The target was a bacterial DUF5666 domain-containing protein.

Target sequence: MQRLTLFAAGLVLSTGALAHHGWSEYQSDKPLDLSGTIEQAGYEQPHGFVRLKTADNKTWLVVLAPPSRMESRGLAREMLKPGQRATVHGYPHRSKSDELRAENITIEGKKTELR

Starting nanobody (VHH), numbered sequentially along the chain: QVQLVETGGGLVQTGGSLRLSCKASGRTFFIIIIGWFRQAPGKERDFVAKINWNFGATTYADSVKGRFTISRDNASNMVYLLMNNLKPEDTAVYYCAAAVNNSSGYLTPSAYNYWGQGTQVTVSS

Predicted starting complex, target first:
Amino acid sequence: MQRLTLFAAGLVLSTGALAHHGWSEYQSDKPLDLSGTIEQAGYEQPHGFVRLKTADNKTWLVVLAPPSRMESRGLAREMLKPGQRATVHGYPHRSKSDELRAENITIEGKKTELR
Amino acid sequence: QVQLVETGGGLVQTGGSLRLSCKASGRTFFIIIIGWFRQAPGKERDFVAKINWNFGATTYADSVKGRFTISRDNASNMVYLLMNNLKPEDTAVYYCAAAVNNSSGYLTPSAYNYWGQGTQVTVSS
């Protein structure tokens, strides 16, 4: 089922049932900023991710964008590597306390918009 | 350190079905992809199917699309390969493999860091 097009204020945002981490699963009214060290990264469909270890010793699954969007916006696969420091701005999952979907990520001073 | 153990192989007639299981243990948090590969005698290990550990997205080799299904049980760290409508050319040792590093090529064995011991599948005419 596609997105309902009558979000007339918007335009096209777009899916099928449940398999993907859509933005509706995240608390858009409760943004978080996380800083930490990447323990692991993935750069594969449907979304890239980093596991980000923050100073309080918690590891977050940070959901990124599809590879094509990340590449087109200058976030290359090689920038996402273990040991790299990153800052993310995003929204926590409604039911998973260790998951956040990133609106942007900053690595070595370069901010990449992911939405 | 990820350990993988395959089970479920055996002898089956053409047209039959088998379900292979792969139990992952150890540092499973770091798995990015679980893949199934197969190796017939005298041949290289060929890609069969893969599943994204975190997000569940699947990819299949053309030769098995529509017949094989890879799935993951979130609670038990089990990955399954359900093989339907088996053919003699599906005869091989089947391997479960785990990738823990970021890579651009999860369709090849070199992208995978940990391997199970393999389980034999034999499809008789």

All structures and effects on binding were computed with a model rather than measured.

## Candidate 1

Here S104D, in the binder's CDR3, lowered predicted binding. The replacement added a negative charge, but neither the starting nanobody nor the variant could be placed reliably on the target, so no contact explained the loss.

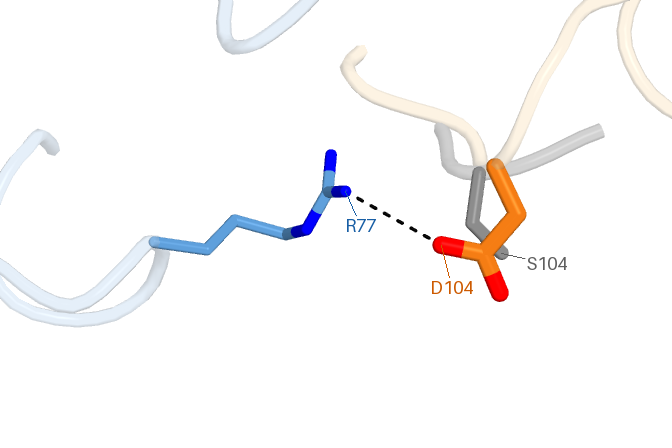
S104D near target R77, with the old binder laid onto the new pose (old side chain gray, new side chain orange, target residues blue). Here and below, any dashes link polar atoms that lie close in one sampled model; some don't hold up in repeat predictions, and the text doesn't count them.

## Candidate 2

I31T in CDR1 and A57K in CDR2 yielded a binder expected to grip the target less firmly than the parent sequence. One replacement reduced hydrophobic surface and the other added a long, positively charged side chain. Their positions relative to the target remained uncertain.

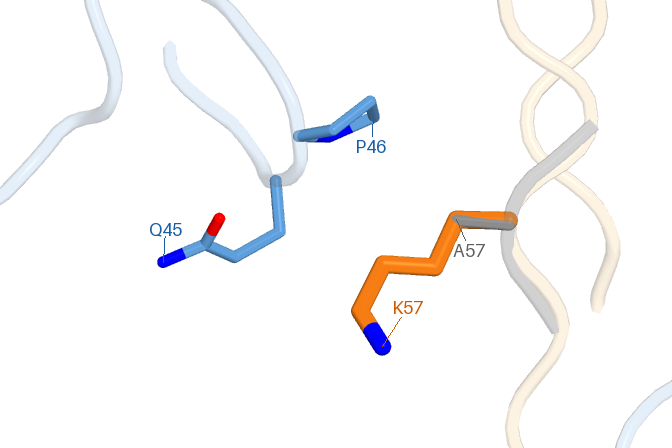
A57K near target Q45 and P46, with the old binder laid onto the new pose.

## Candidate 3

The I31G, F55T, A57N variant was built from the parent sequence and was predicted to be the weaker binder. It gave up large hydrophobic side chains in CDR1 and CDR2, although no dependable pose linked these to the outcome.

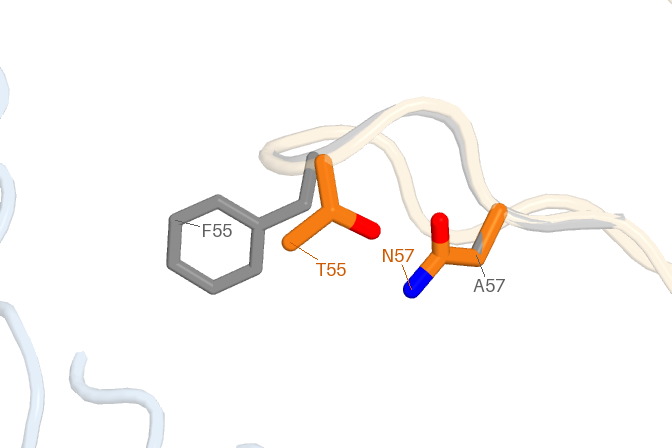
F55T and A57N, with the old binder laid onto the new pose and no target residue close enough to draw.

## Candidate 4

I31D and I32V in CDR1, with N52T in CDR2, were modelled as a probable impairment. An acid and a shorter hydrophobic residue replaced neighbouring isoleucines, and the binding mode stayed unresolved.

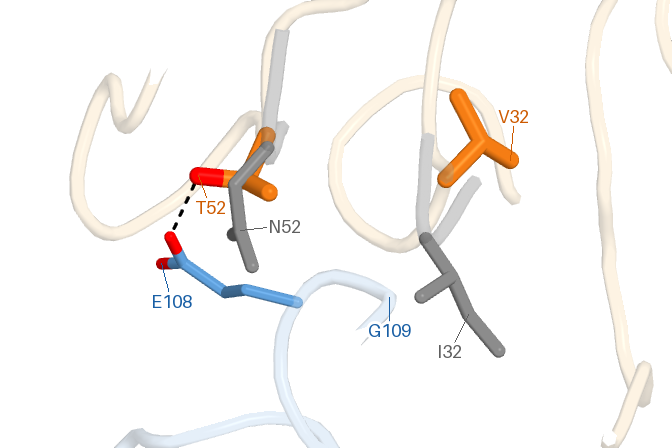
N52T and I32V with target E108 and G109, the old binder superimposed on the new pose.

## Candidate 5

Here the CDR2 replacements K50R, N54Q and F55L reduced computed binding. Each kept the broad character of the original residue (basic, amide or hydrophobic), but the pose was too uncertain to show which difference mattered.

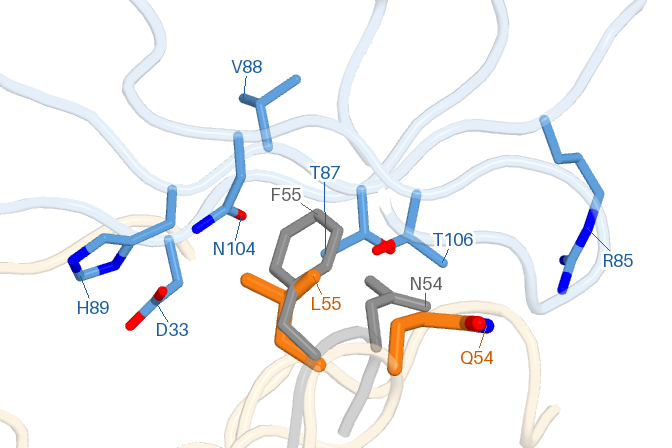
F55L and N54Q with target D33, R85, T87, V88, H89, N104 and T106, the old binder superimposed on the new pose.

## Candidate 6

F29H in CDR1, with N54Q and F55R in CDR2, gave a binder predicted to hold the target less firmly than the parent sequence. Both phenylalanines became more polar residues. Again there were no trustworthy contacts to interpret.

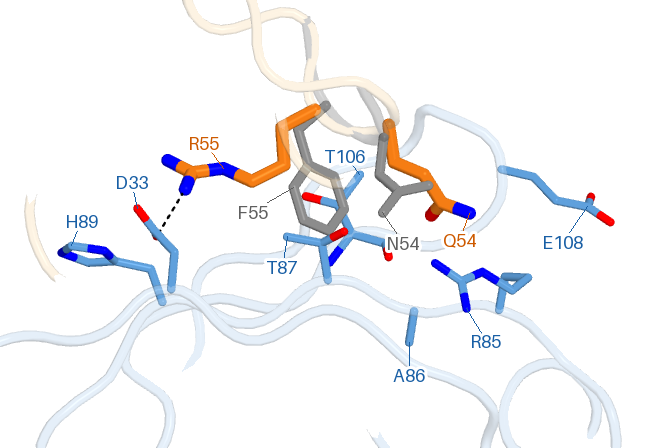
F55R and N54Q with target D33, R85, A86, T87, H89, T106 and E108, the old binder superimposed on the new pose.

## Candidate 7

The F29Y, F55G variant was derived from the parent sequence and was the weaker binder in the model. It added a hydroxyl in CDR1 and removed an aromatic ring from CDR2, without settling into a defined orientation on the target.

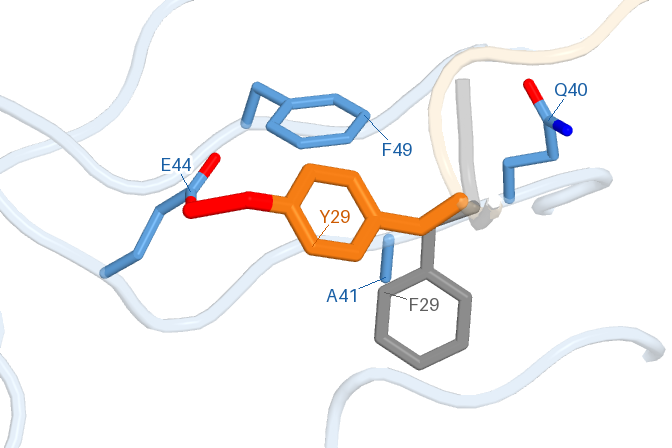
F29Y near target Q40, A41, E44 and F49, with the old binder laid onto the new pose.

## Candidate 8

I31V in CDR1 and S104T in CDR3 were computed to be a probable impairment. Each changed its side chain by a single carbon, and the uncertain pose offered no explanation. The starting nanobody remained the parent sequence.

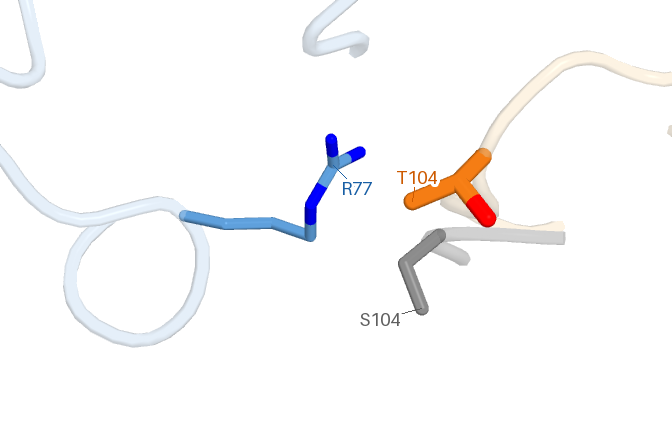
S104T near target R77.

## Candidate 9

Here N54V in CDR2, with N102L and Y112F in CDR3, raised predicted binding. Unlike the parent sequence, this candidate adopted a well-defined pose. Binder V54 rested against target F49 and L61, both in strands, while binder L102 lay against target A41, G42 and the helical residue R77. Binder F112 made no persistent contact with the target.

Exchanging polar amides for aliphatic side chains plausibly suited these surfaces: target F49 and L61 are hydrophobic, and the small A41 and G42 leave room for a leucine. The individual contributions were not separated, and all three replacements were carried forward.

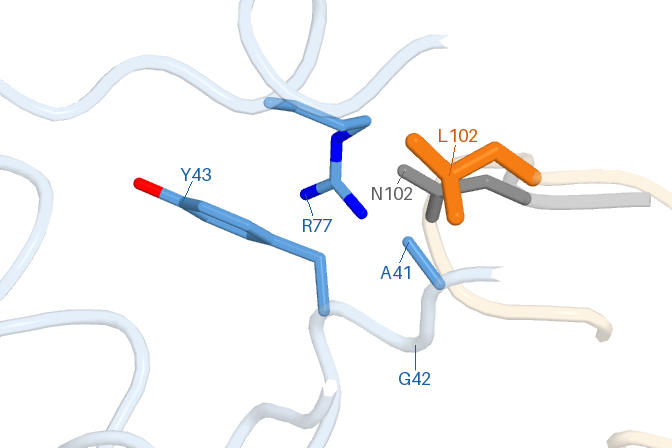
N102L near target A41, G42, Y43 and R77, with the old binder laid onto the new pose.

## Candidate 10

I32F in CDR1 and F55V in CDR2 yielded a binder expected to grip the target far less firmly than the parent sequence. Binder I32 had leaned on target Q40, and binder F55 had nestled among target P46, H47, F49 and V63. The variant could no longer be placed reliably. Valine may have been too small for the ring's site, or phenylalanine too bulky at position 32, and the paired test could not distinguish these.

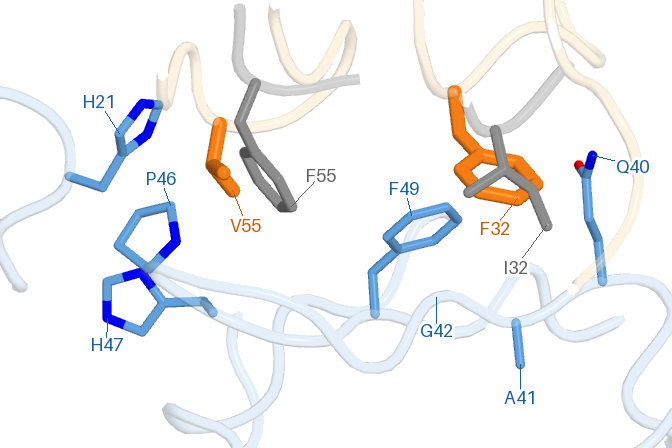
F55V and I32F with target H21, Q40, A41, G42, P46, H47 and F49.

## Candidate 11

The G105S variant, altered in CDR3, was built from the parent sequence and was predicted to be the stronger binder. Binder G105 had only grazed target E44. The serine made no lasting target contact, and the pose shifted. Direct contacts therefore did not explain the gain, although serine may have restrained a loop that glycine left flexible. G105S was retained.

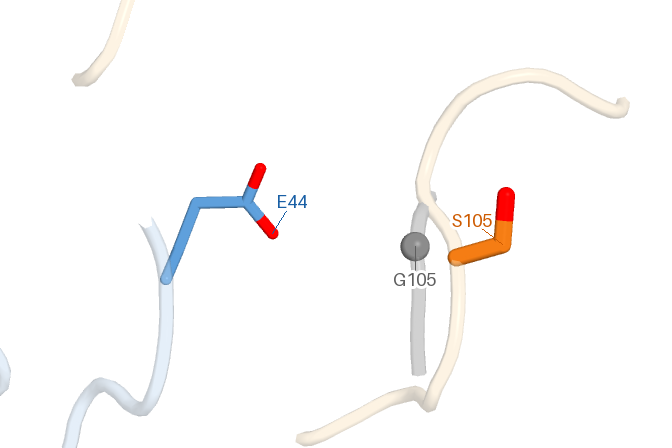
G105S near target E44.

## Candidate 12

F55D in CDR2 and S104F in CDR3 were modelled as a probable impairment, and a large one. In the parent sequence, F55 sat against target P46, H47, F49 and V63, whereas binder S104 merely brushed target R77. The variant lost its defined pose. Burying a carboxylate in a largely nonpolar site is costly and offered a likely explanation, but the added bulk at position 104 could also have contributed.

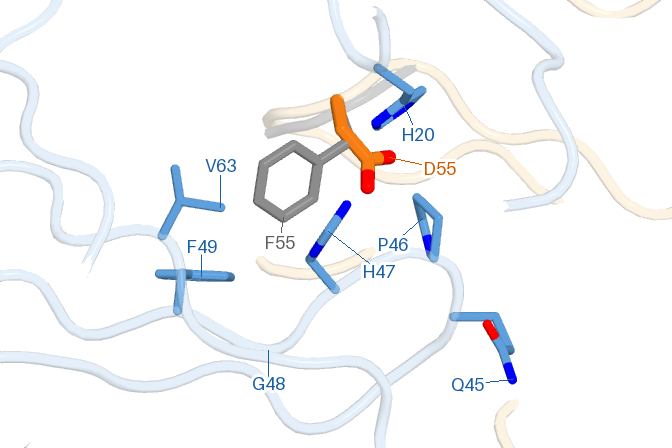
F55D with target H20, Q45, P46, H47, G48, F49 and V63, the variant laid onto the earlier design's pose.

## Candidate 13

Here F29R in CDR1 and V100T in CDR3 increased computed binding. Binder F29 had made only glancing contact with target Q40 and R51. In a shifted pose, binder R29 formed a salt bridge with target E39 and a backbone hydrogen bond to target R51, although it also brought its positive charge close to that arginine. Binder T100 lightly touched target Q40, where valine had made no stable contact.

The new polar interactions may have outweighed the repulsion, but neither replacement was tested alone. Both entered the parent sequence.

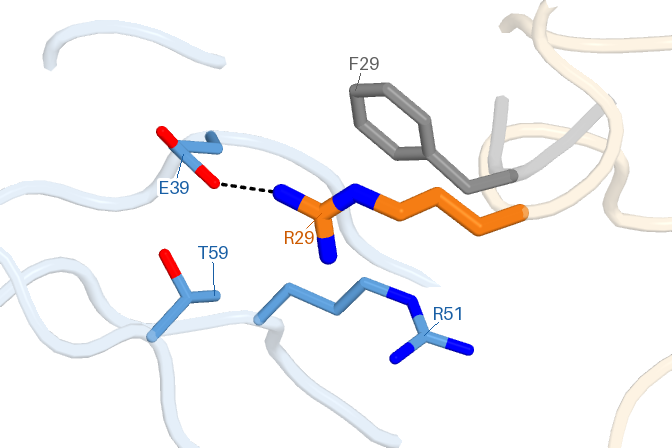
F29R near target E39, R51 and T59.

## Candidate 14

I33A in CDR1 gave a binder predicted to hold the target far less firmly than the parent sequence. Neither isoleucine nor alanine engaged the target consistently, yet the pose moved. Binder R29 lost its salt bridge with target E39 and its backbone hydrogen bond to target R51, along with the close approach of like charges.

Hydrogen bonds appeared from binder N52 to target E44, from the backbone of binder T100 to target Q40, and between the backbones of binder N101 and target A41, but they did not compensate. Binder I33 probably acted indirectly, perhaps by supporting the shape of the binding loops, and it was kept.

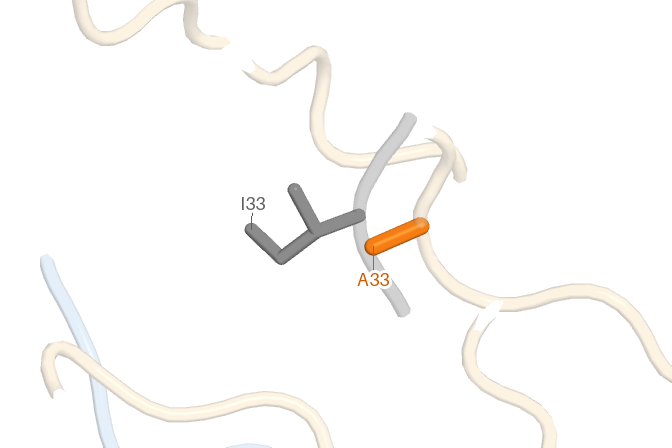
I33A, with no target residue close enough to draw.

## Candidate 15

The F30Y, V54I variant was made from the parent sequence and was the stronger binder in the model. In CDR1, binder F30 had lain against target Q40 and made a backbone hydrogen bond to it. Tyrosine preserved both interactions, added a hydrogen bond to target E39 and also contacted target R51. In CDR2, I54 covered target F49 and L61 as valine had.

Elsewhere, binder I32 gained contact with target F49 and binder T100 gained a backbone hydrogen bond to target Q40, while binder R29 lost its salt bridge with target E39. The tyrosine hydroxyl may have offered that glutamate an alternative partner, and the larger isoleucine may have filled the hydrophobic patch more fully. Both replacements were carried forward.

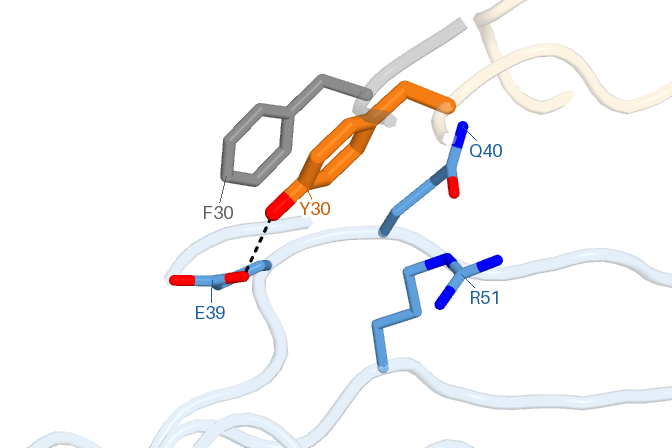
F30Y near target E39, Q40 and R51.

## Candidate 16

I54V and A57T, both in CDR2, were computed to be a probable impairment. Binder V54 still met target F49 and L61, and binder T57 rested on target P46 as alanine had. However, the pose shifted and binder I32 lost contact with target F49. The salt bridge between binder R29 and target E39 returned, suggesting that this ion pair alone was a poor guide to the outcome.

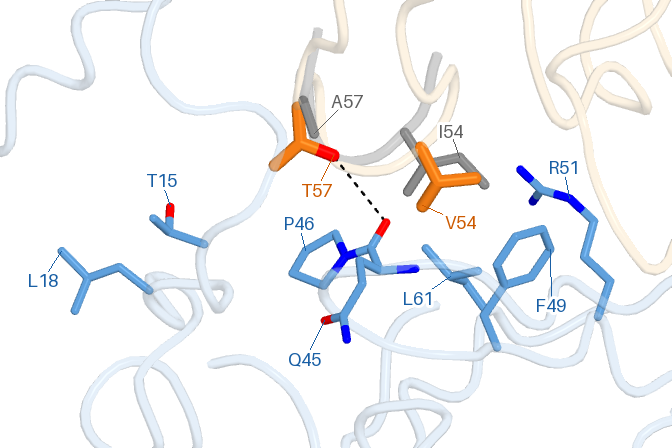
I54V and A57T with target T15, L18, Q45, P46, F49, R51 and L61.

## Candidate 17

Here I54V alone lowered predicted binding. Valine kept the same target partners, F49 and L61, but the binder repositioned. Its Y30 lost the hydrogen bond to target E39 and its I32 left target F49, while its R29 no longer sat close to the like charge of target R51.

This single replacement isolated a preference for isoleucine over valine at position 54 in this background. The extra carbon apparently helped to hold a pose in which CDR1 also made good contacts, and I54 stayed in the parent sequence.

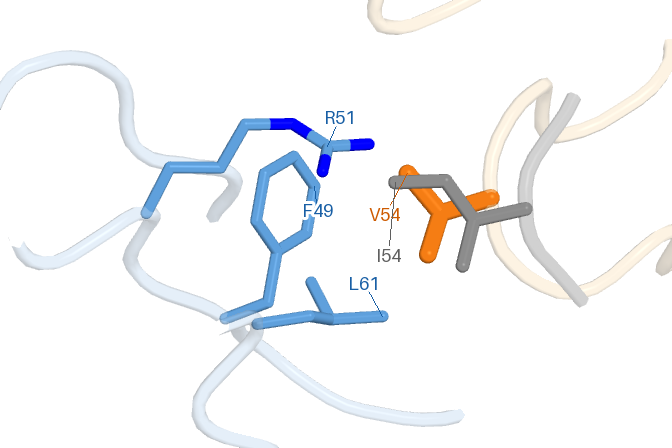
I54V near target F49, R51 and L61.

## Candidate 18

R29L, F55Y and S103F, one in each CDR, yielded a binder expected to grip the target far less firmly than the parent sequence. Binder L29 kept the backbone hydrogen bond to target R51 and traded charge repulsion for packing against it. Binder Y55 retained contact with target P46, H47 and V63 and hydrogen-bonded to the backbone of target G48, but lost target F49. Binder F103 only skimmed target R77, to which S103 had made a backbone hydrogen bond.

The pose also shifted. The losses at target F49 and R77 may have outweighed the new interactions, though no single replacement could be blamed. None was retained.

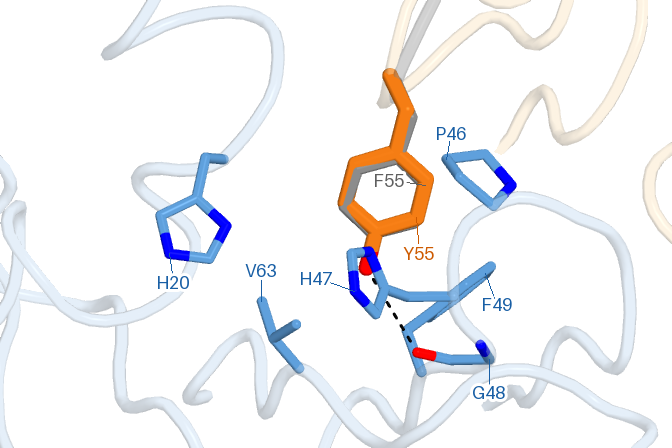
F55Y near target H20, P46, H47, G48, F49 and V63.

## Final design and target preferences

Candidate 15 was the best design overall. It carried F29R, F30Y, N54I, V100T, N102L, G105S and Y112F relative to the starting nanobody and was predicted to bind far better, through a confidently modelled interface.

Final sequence: QVQLVETGGGLVQTGGSLRLSCKASGRTRYIIIIGWFRQAPGKERDFVAKINWIFGATTYADSVKGRFTISRDNASNMVYLLMNNLKPEDTAVYYCAAATNLSSSYLTPSAFNYWGQGTQVTVSS

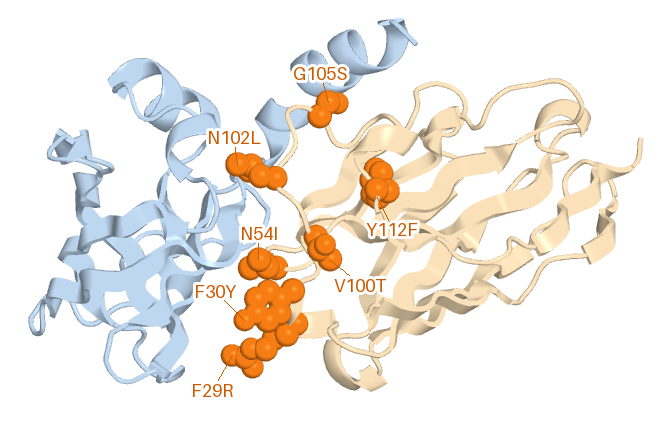
The whole final complex, with the target pale blue, the binder pale orange and the side chains that differ from the start as orange spheres.

The predictions favored hydrophobic coverage around target F49. Binder position 54 was best served by isoleucine against target F49 and L61, and position 55 by phenylalanine among target P46, H47, F49 and V63. Binder I32 and A57 extended this surface onto target Q40 and P46, respectively. In CDR3, the aliphatic L102 lay across target A41, G42, Y43 and R77.

Polar contacts completed the favored interface. Binder Y30 offered a hydrogen bond to target E39 and a ring to target Q40 and R51. Backbone hydrogen bonds joined binder R29 to target R51, binder Y30 and T100 to target Q40, and binder S103 to target R77. Target E44 formed a salt bridge with binder K50 and lay against binder Y106, while binder N52 hydrogen-bonded to the backbone of target Q45. These side chains were not tested individually.

Single replacements supported isoleucine over valine at binder position 54, isoleucine over alanine at 33 and serine over glycine at 105, even though the last two positions made no sustained target contact. The predictions also argued against replacing binder F55: every candidate that did so fared worse, even with tyrosine, although each carried other replacements. Overall, they favored preserving the hydrophobic fit and the pose it supported over gaining an extra hydrogen bond or salt bridge at their expense.